Edits to a minibinder against a putative HAD superfamily hydrolase

The target, a putative HAD superfamily hydrolase from Bacillaceae: MIKAILFDLDGTLLNRDPSVLHYIENQYQRLTEHVSHIPKEMYIRRFVELDNRGYVWKDKVFQQLVHEFNITGVTSEELLQDYIRNFKHYCVPFSNLIPTLEVLWEENITLGLITNGKGHFQMNNIRALGIEAFFETILISEWEGIKKPDPQIFEKALELLGVSPAESIFVGDHPENDMGEKRWLG

The starting binder, 64 residues long: MTIRELVELLARLFAGPDENGEYSDRENYILMFAGKVYPVPPSPEAVEAAVDAFVREYDRQERQ

Co-folded model of the target and the binder:
Amino acid sequence: MIKAILFDLDGTLLNRDPSVLHYIENQYQRLTEHVSHIPKEMYIRRFVELDNRGYVWKDKVFQQLVHEFNITGVTSEELLQDYIRNFKHYCVPFSNLIPTLEVLWEENITLGLITNGKGHFQMNNIRALGIEAFFETILISEWEGIKKPDPQIFEKALELLGVSPAESIFVGDHPENDMGEKRWLG
Amino acid sequence: MTIRELVELLARLFAGPDENGEYSDRENYILMFAGKVYPVPPSPEAVEAAVDAFVREYDRQERQ
């Protein structure tokens, strides 16, 4: 019998693609005095490319943008801090997020969240989605010092939930993270 | 709730076309159970096949 479900955040609960687009479009508009020499669509497209679906932390992304487009009057660090401070305001959930979590909760299924990313950044996004209270445990790789696909982070989540692998499902969106999970769950 | 109902609920969380009516590979949803990965593609036909595969493995494990 399944007693627990473990979720990934980005691309699973958070609809990251529109969230990123909303953020970077808004940043361009707010900082137009510094970036208007760059066509809007070119700036956005290049940000998305450099971000590489979130695998590249935004310090590297903004460093490259500042260099590549000769941005002056604002630094890459200032752009990074804008991202860290403001991204949470642009979090787009998948349309069935809350109803699905509510059904699982009503069925007494225990919920956990395991996400690779920066501690406060990920937690801000979880809170912005309004989903923190659904999860008995939330493991963020920066705070844990362990990340997917290392089986130790999954083992920690299951221990905290008081369930076995045979009583658990993991839900995610990225096959490469699942290669390590496969060995651990098997 | 049955295991099929649960897995169908999870599959519907991520399934659905975008604003242009298109399904994305990055909206592939994966379920992991008993050391196996069950990709849940966004198309309705592929979702049903993935759910069937998952339920068959779950039922096999429960009989053992």
């Amino acid at each position: 019998m399944i007693k627990a479900i473990l979720f990934d955040l980005d691309g699973t609960l958070l609809n990251r693609d529109p969230s990123v687009l909303h953020y970077i479009e808004n940043q361009y508009q707010r900082l137009t005095e510094h970036v208007s020499h760059i066509p809007k669509e070119m700036y956005i497209r290049r940000f998305v490319e450099l971000d590489n679906r979130g695998y590249v932390w935004k310090d590297k992304v903004f460093q490259q943008l500042v260099h590549e487009f000769n941005i002056t009057g604002v630094t890459s660090e200032e752009l990074l801090q804008d991202y860290i401070r403001n991204f949470k305001h642009y979090c787009v959930p998948f349309s069935n997020l809350i109803p699905t979590l509510e059904v699982l909760w009503e069925e007494n299924i225990t919920l956990g969240l395991i996400t690779n990313g920066k501690g406060h950044f990920q937690m801000n996004n979880i809170r912005a989605l309004g989903i923190e209270a659904f999860f008995e445990t939330i493991l963020i790789s920066e705070w844990e010092g362990i990340k997917k696909p290392d089986p130790q982070i999954f083992e920690k989540a299951l221990e905290l939930l008081g369930v076995s692998p045979a009583e658990s499902i993991f839900v995610g969106d990225h096959p490469e993270n699942d290669m390590g999970e496969k060995r651990w769950l098997g | 709730m049955t295991i099929r109902e649960l897995v169908e609920l999870l599959a519907r969380l991520f399934a659905g076309p975008d604003e242009n009516g298109e399904y994305s590979d990055r909206e592939n949803y994966i379920l992991m159970f008993a050391g196996k990965v069950y990709p849940v593609p966004p198309s309705p036909e592929a979702v049903e096949a993935a759910v069937d595969a998952f339920v068959r493995e779950y039922d096999r494990q429960e009989r053992q």

The binder's first helix lies on a hydrophobic surface that includes target Ile2, Ile5, Phe7, Ile169 and Val171. Its first strand forms backbone hydrogen bonds with target Phe170 and Gly172, and the connecting loop passes target Phe94 and Ser95. Every structure and binding outcome here comes from computation rather than experiment. Each trial edits the template, the best design so far, which at first is the starting binder.

Does the binder attach better after changing leucine 6 to glutamate?

Prediction: No, far less well. Leu6, in the binder's first helix, rests against target Ile2, Ile5 and Ile109. With glutamate, the binder cannot be placed reliably, probably because burying a charge among these hydrophobic side chains is costly.

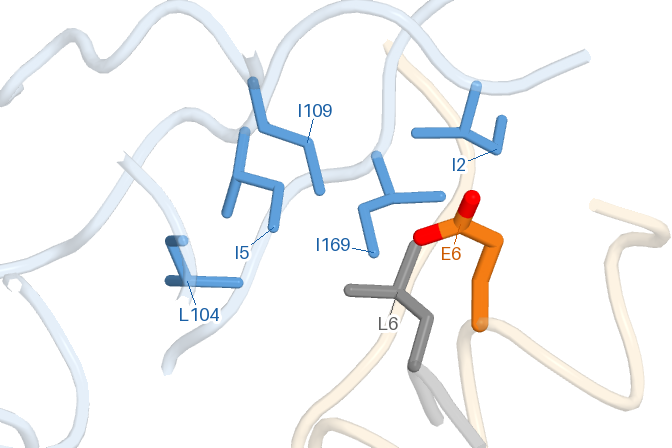
Leucine 6 to glutamate, with the old side chain gray, the new one orange, and target residues including Ile2, Ile5 and Ile109 blue. In every panel, a dashed line is a polar contact in that particular model; the text counts only contacts that most of the models share.

How would you describe the impact of isoleucine 3 to tryptophan with glutamate 62 to leucine?

Prediction: Negative, most likely. In the first helix, Trp3 leans on target Ile2, which Ile3 only grazes. In the second, Leu62 loses glutamate's hydrogen bond to the backbone of target Met1. Either edit could be responsible.

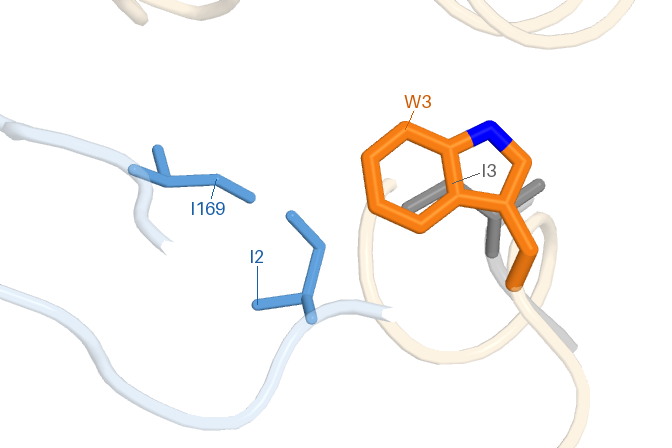
Isoleucine 3 to tryptophan, beside target Ile2 and Ile169.

Should I expect isoleucine 30 to leucine to boost binding?

Prediction: No, expect little change. This first-strand position keeps its backbone hydrogen bond to target Gly172 and its contact with Pro175, while trading target Asp173 and Asp178 for His174. The two similar side chains seem interchangeable here.

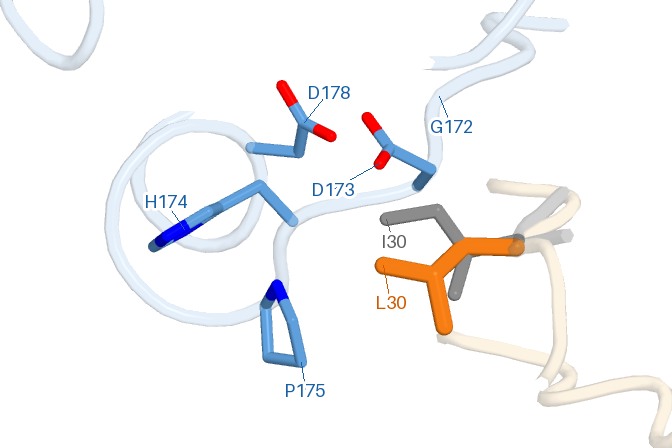
Isoleucine 30 to leucine, near target Gly172, His174 and Pro175.

What would you expect isoleucine 30 to tyrosine to do to binding strength?

Prediction: Probably strengthen it. Tyr30 retains isoleucine's contacts, adds target Phe170 and His174, and hydrogen bonds to target Asp178. A broad ring with a polar tip plausibly suits this partly hydrophobic, partly acidic patch. Tyr30 joins the template.

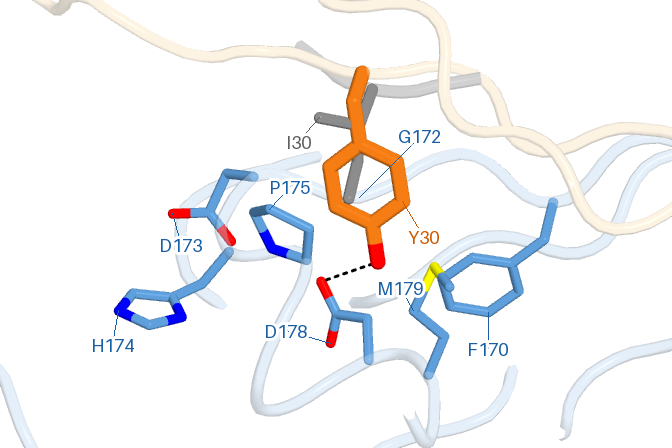
Isoleucine 30 to tyrosine, among target Phe170, His174, Pro175 and Asp178.

After leucine 9 to tyrosine and tyrosine 30 to proline, does the binder attach better?

Prediction: No, much less well. In the first helix, Leu9 meets target Thr100, Val103 and Leu104, whereas Tyr9 keeps only Val103. Pro30 retains the backbone bond to target Gly172 but loses target Phe170, Asp173 and Asp178. Both positions lose packing, so neither can be singled out.

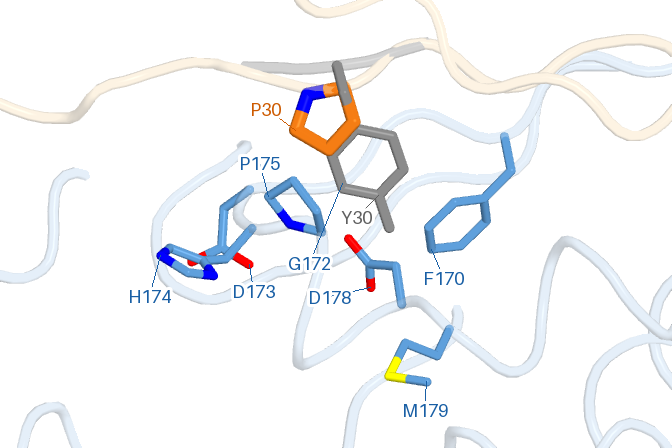
Tyrosine 30 to proline, near target Phe170, Gly172 and Asp178.

What is the impact of leucine 31 to alanine with phenylalanine 33 to isoleucine?

Prediction: Strongly negative, most likely. On the template's first strand, Leu31 covers target Ile169 and Val171, and Phe33 meets target Ile2 and Ala166. The variant has no dependable bound position. Shrinking both side chains probably removes too much hydrophobic contact.

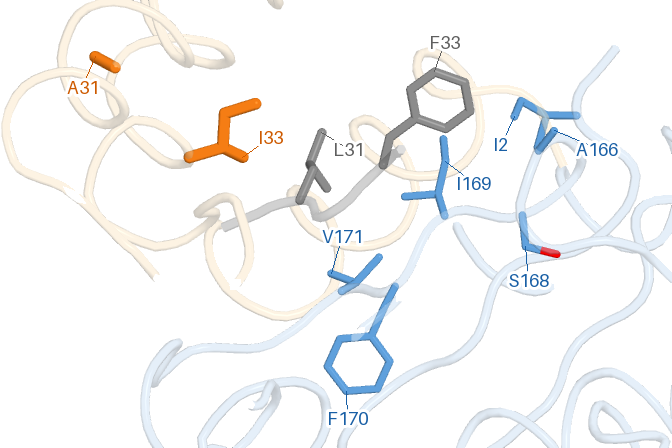
Leucine 31 to alanine and phenylalanine 33 to isoleucine, overlaid near target Ile2, Ala166, Ile169 and Val171.

Should I expect a boost from glutamate 19 to valine?

Prediction: Yes, a boost is likely. In the binder's loop, Glu19 makes a backbone hydrogen bond to target Ser95. Val19 instead rests on target Pro93 and pairs with its backbone, while binder Pro17 bonds to target Ser95 and binder Asp18 to target Asn15. A compact nonpolar side chain may help seat the whole loop. Val19 is carried forward.

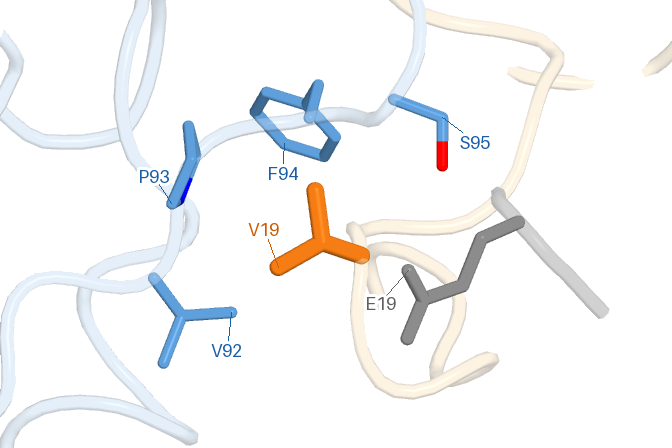
Glutamate 19 to valine, overlaid beside target Pro93, Phe94 and Ser95.

What would leucine 13 to phenylalanine with valine 19 to glutamate do to binding?

Prediction: Probably weaken it. In the first helix, Phe13 adds target Phe94 and Thr100 to leucine's contacts with Asn96 and Leu97, but binder Leu6, Leu9 and Arg12 lose interactions. Glu19 gives up target Pro93. Both edits may contribute.

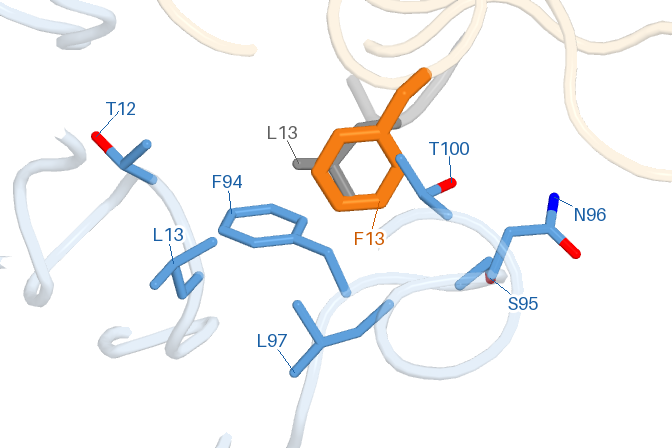
Leucine 13 to phenylalanine, among target Phe94, Asn96, Leu97 and Thr100.

Does the binder attach better with leucine 13 to phenylalanine and proline 17 to glutamate?

Prediction: No, far less well. Phe13 makes the same contacts as in the previous trial, while Glu17 loses proline's backbone hydrogen bonds to target Ser95. Proline's rigidity may hold the loop in shape, though this pair does not isolate its role.

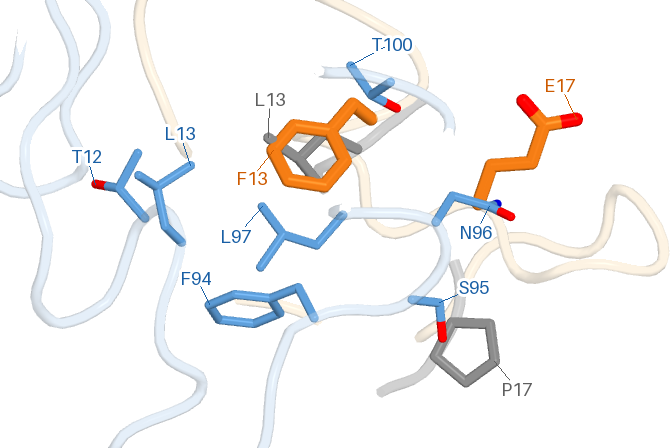
Leucine 13 to phenylalanine and proline 17 to glutamate, near target Phe94, Ser95 and Asn96.

How would you describe the impact of arginine 26 to glutamine with leucine 31 to valine?

Prediction: Negative, most likely. In the loop, neutral Gln26 replaces a salt bridge to target Asp173 with a hydrogen bond. On the strand, the shorter Val31 keeps target Ile169 but no longer reaches Val171. Either loss could matter.

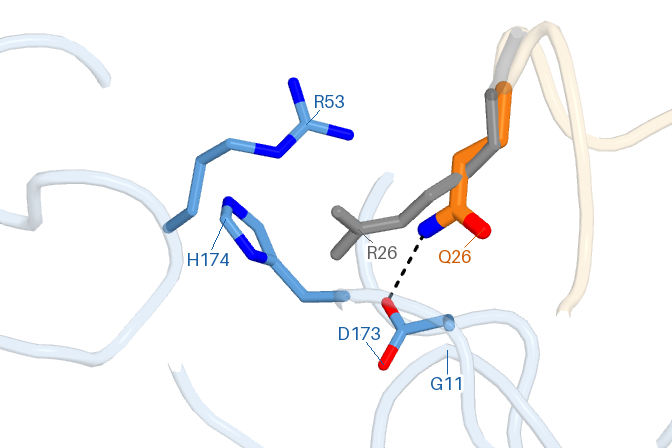
Arginine 26 to glutamine, near target Arg53 and Asp173.

Should I expect glycine 35 to tryptophan to boost binding?

Prediction: No, expect a large decline. Gly35, in the loop after the first strand, only brushes target Leu185. The variant docks differently, with Trp35 just skimming target His174 and Pro175. These faint contacts explain little; the loop may need glycine's small size or backbone freedom.

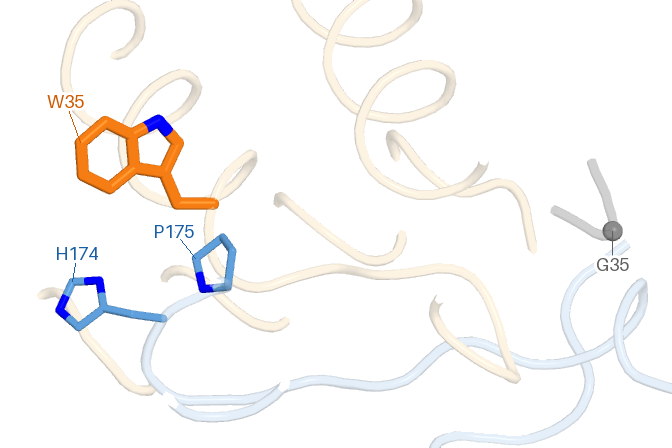
Glycine 35 to tryptophan, overlaid near target His174 and Pro175.

What would tyrosine 29 to glycine do to binding strength, if anything?

Prediction: Probably nothing. On the first strand, Tyr29 hydrogen bonds to the backbone of target Gly11 and lies against target Asp173, while glycine makes only faint contact. Other contacts come and go, and gains such as binder Leu10 meeting target Ile169 may offset the losses. The template keeps Tyr29.

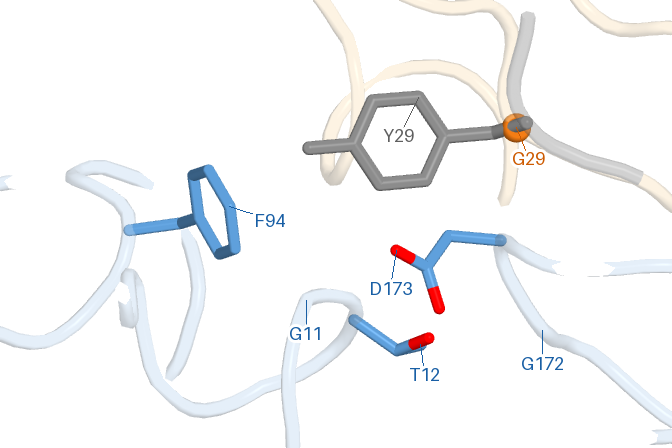
Tyrosine 29 to glycine, near target Gly11, Gly172 and Asp173.

After glutamate 22 to leucine and valine 37 to arginine, does the binder attach better?

Prediction: No, much less well. The binder shifts, and its loop residue 22 moves from target Pro18 to Leu21. On the second strand, Val37 grazes target Pro175, while Arg37 finds no lasting partner. Binder Pro17 also loses its bonds to target Ser95. Which edit drives the shift is unclear.

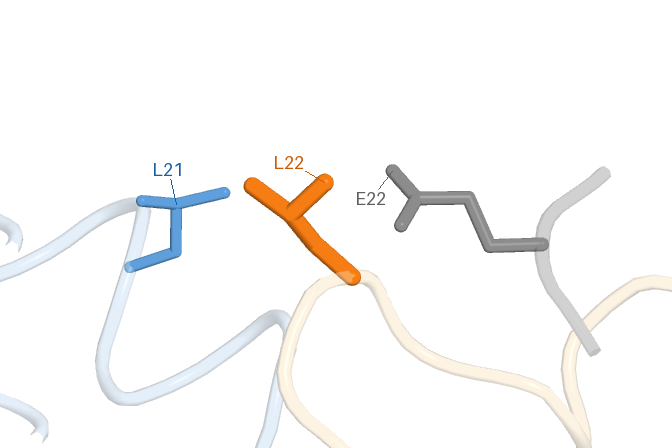
Glutamate 22 to leucine, overlaid beside target Leu21.

What is the impact of valine 19 to tyrosine?

Prediction: Negative, most likely. Tyr19 loses valine's packing and backbone bond with target Pro93, and hardly reaches target Asn15 and Val92. The bonds between binder Pro17 and target Ser95 also disappear. The ring may be too bulky for the loop to sit closely.

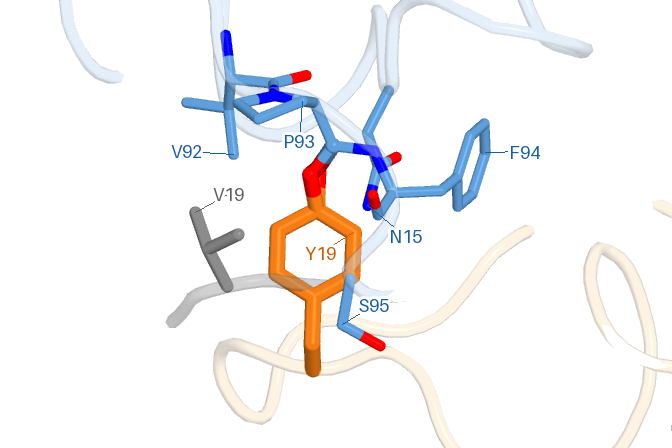
Valine 19 to tyrosine, overlaid near target Asn15, Val92 and Pro93.

Should I expect a boost from tyrosine 29 to glycine with phenylalanine 33 to tyrosine?

Prediction: Yes, a boost is likely. Tyr33 keeps the ring's contacts with target Ile2 and Ala166, adds target Ile169, and hydrogen bonds to the Ala166 backbone. Gly29 again makes little contact. Since Gly29 alone is about neutral on this template, the added hydroxyl at 33 is the likelier source of the gain. Both edits enter the template.

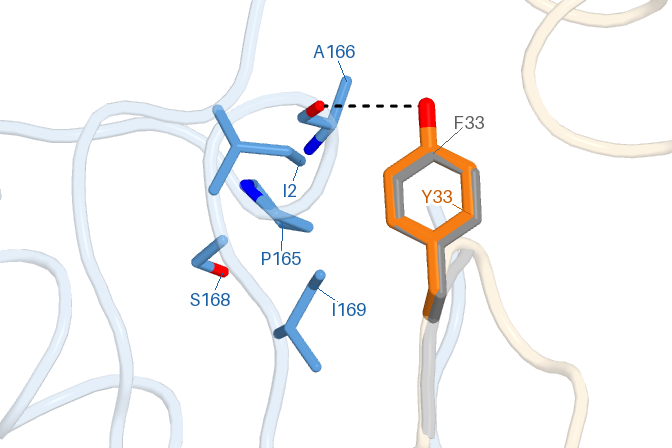
Phenylalanine 33 to tyrosine, beside target Ile2, Ala166 and Ile169.

What would leucine 13 to phenylalanine alone do to binding?

Prediction: Probably weaken it. Binder Leu13 now sits against target Phe7 and target Leu13. Phe13 leaves Phe7 and spreads over target Phe94, Asn96, Leu97 and Thr100. As in both earlier Phe13 variants, binder Arg12 loses its backbone bond to target Asn96, suggesting that the larger ring gains contacts at its neighbours' expense.

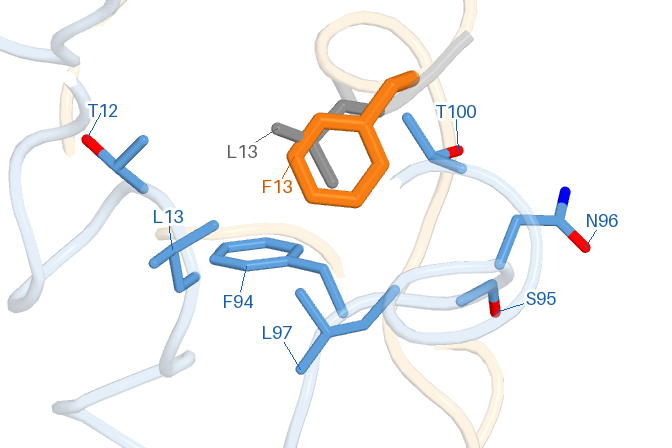
Leucine 13 to phenylalanine, near target Leu13, Phe94, Asn96 and Leu97.

Does the binder attach better after valine 19 to glutamate alone?

Prediction: No, less well. Glu19 lets go of target Pro93 and finds no stable replacement. Binder Pro17 loses its backbone pairing with target Ser95, and binder Asp18 its hydrogen bond to target Asn15. This supports the idea that valine positions the surrounding loop.

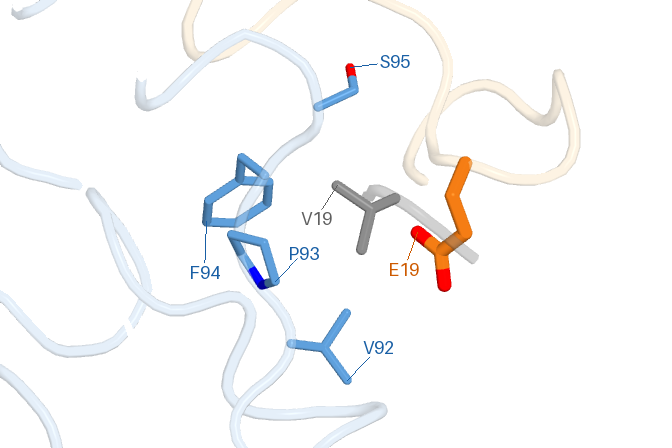
Valine 19 to glutamate, beside target Val92, Pro93 and Ser95.

How would you describe the impact of glutamate 22 to serine?

Prediction: Negative, most likely. Glu22 lies against target Pro18, hydrogen bonds to target His22, and makes a backbone bond with target Asn15. Ser22 holds none of these, and binder Pro17 and Asp18 lose contacts too. Serine is probably too short to secure this part of the loop.

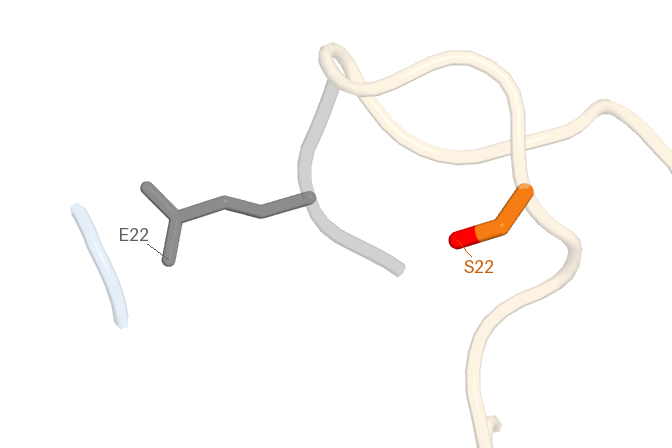
Glutamate 22 to serine, overlaid, with no target residue near enough to draw.

The best design comes from the trial pairing Gly29 with Tyr33: MTIRELVELLARLFAGPDVNGEYSDRENGYLMYAGKVYPVPPSPEAVEAAVDAFVREYDRQERQ

It differs from the start by glutamate 19 to valine, tyrosine 29 to glycine, isoleucine 30 to tyrosine and phenylalanine 33 to tyrosine. Its predicted binding is far better, and its interface is modelled with confidence.

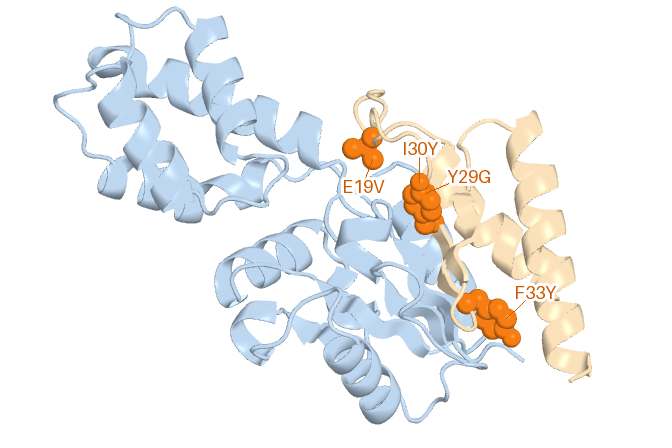
The whole final complex, with the target pale blue, the binder pale orange, and side chains that differ from the start as orange spheres.

For this target, the predictions favor a hydrophobic helix face, with binder Leu6, Leu9, Leu10, Leu13 and Phe14 covering the surface around target Ile5, Phe7, Leu104 and Val171. Beside it, they favor a strand paired with target Phe170 and Gly172, carrying Leu31 to span target Ile169 and Val171. Tyrosines at binder positions 30 and 33 offer both a ring and a hydroxyl, although Tyr30's bond to target Asp178 does not persist in the final model. Binder position 29 can do without a side chain.

In the loop, the predictions favor compact, nonpolar Val19 against target Pro93 and long, polar Glu22 reaching target His22, with Pro17 probably helping at target Ser95. They disfavor glutamate at binder position 6, phenylalanine at 13, glutamate or tyrosine at 19, serine at 22 and tryptophan at 35. Smaller side chains at 31 also look worth avoiding, though that evidence comes only from paired edits.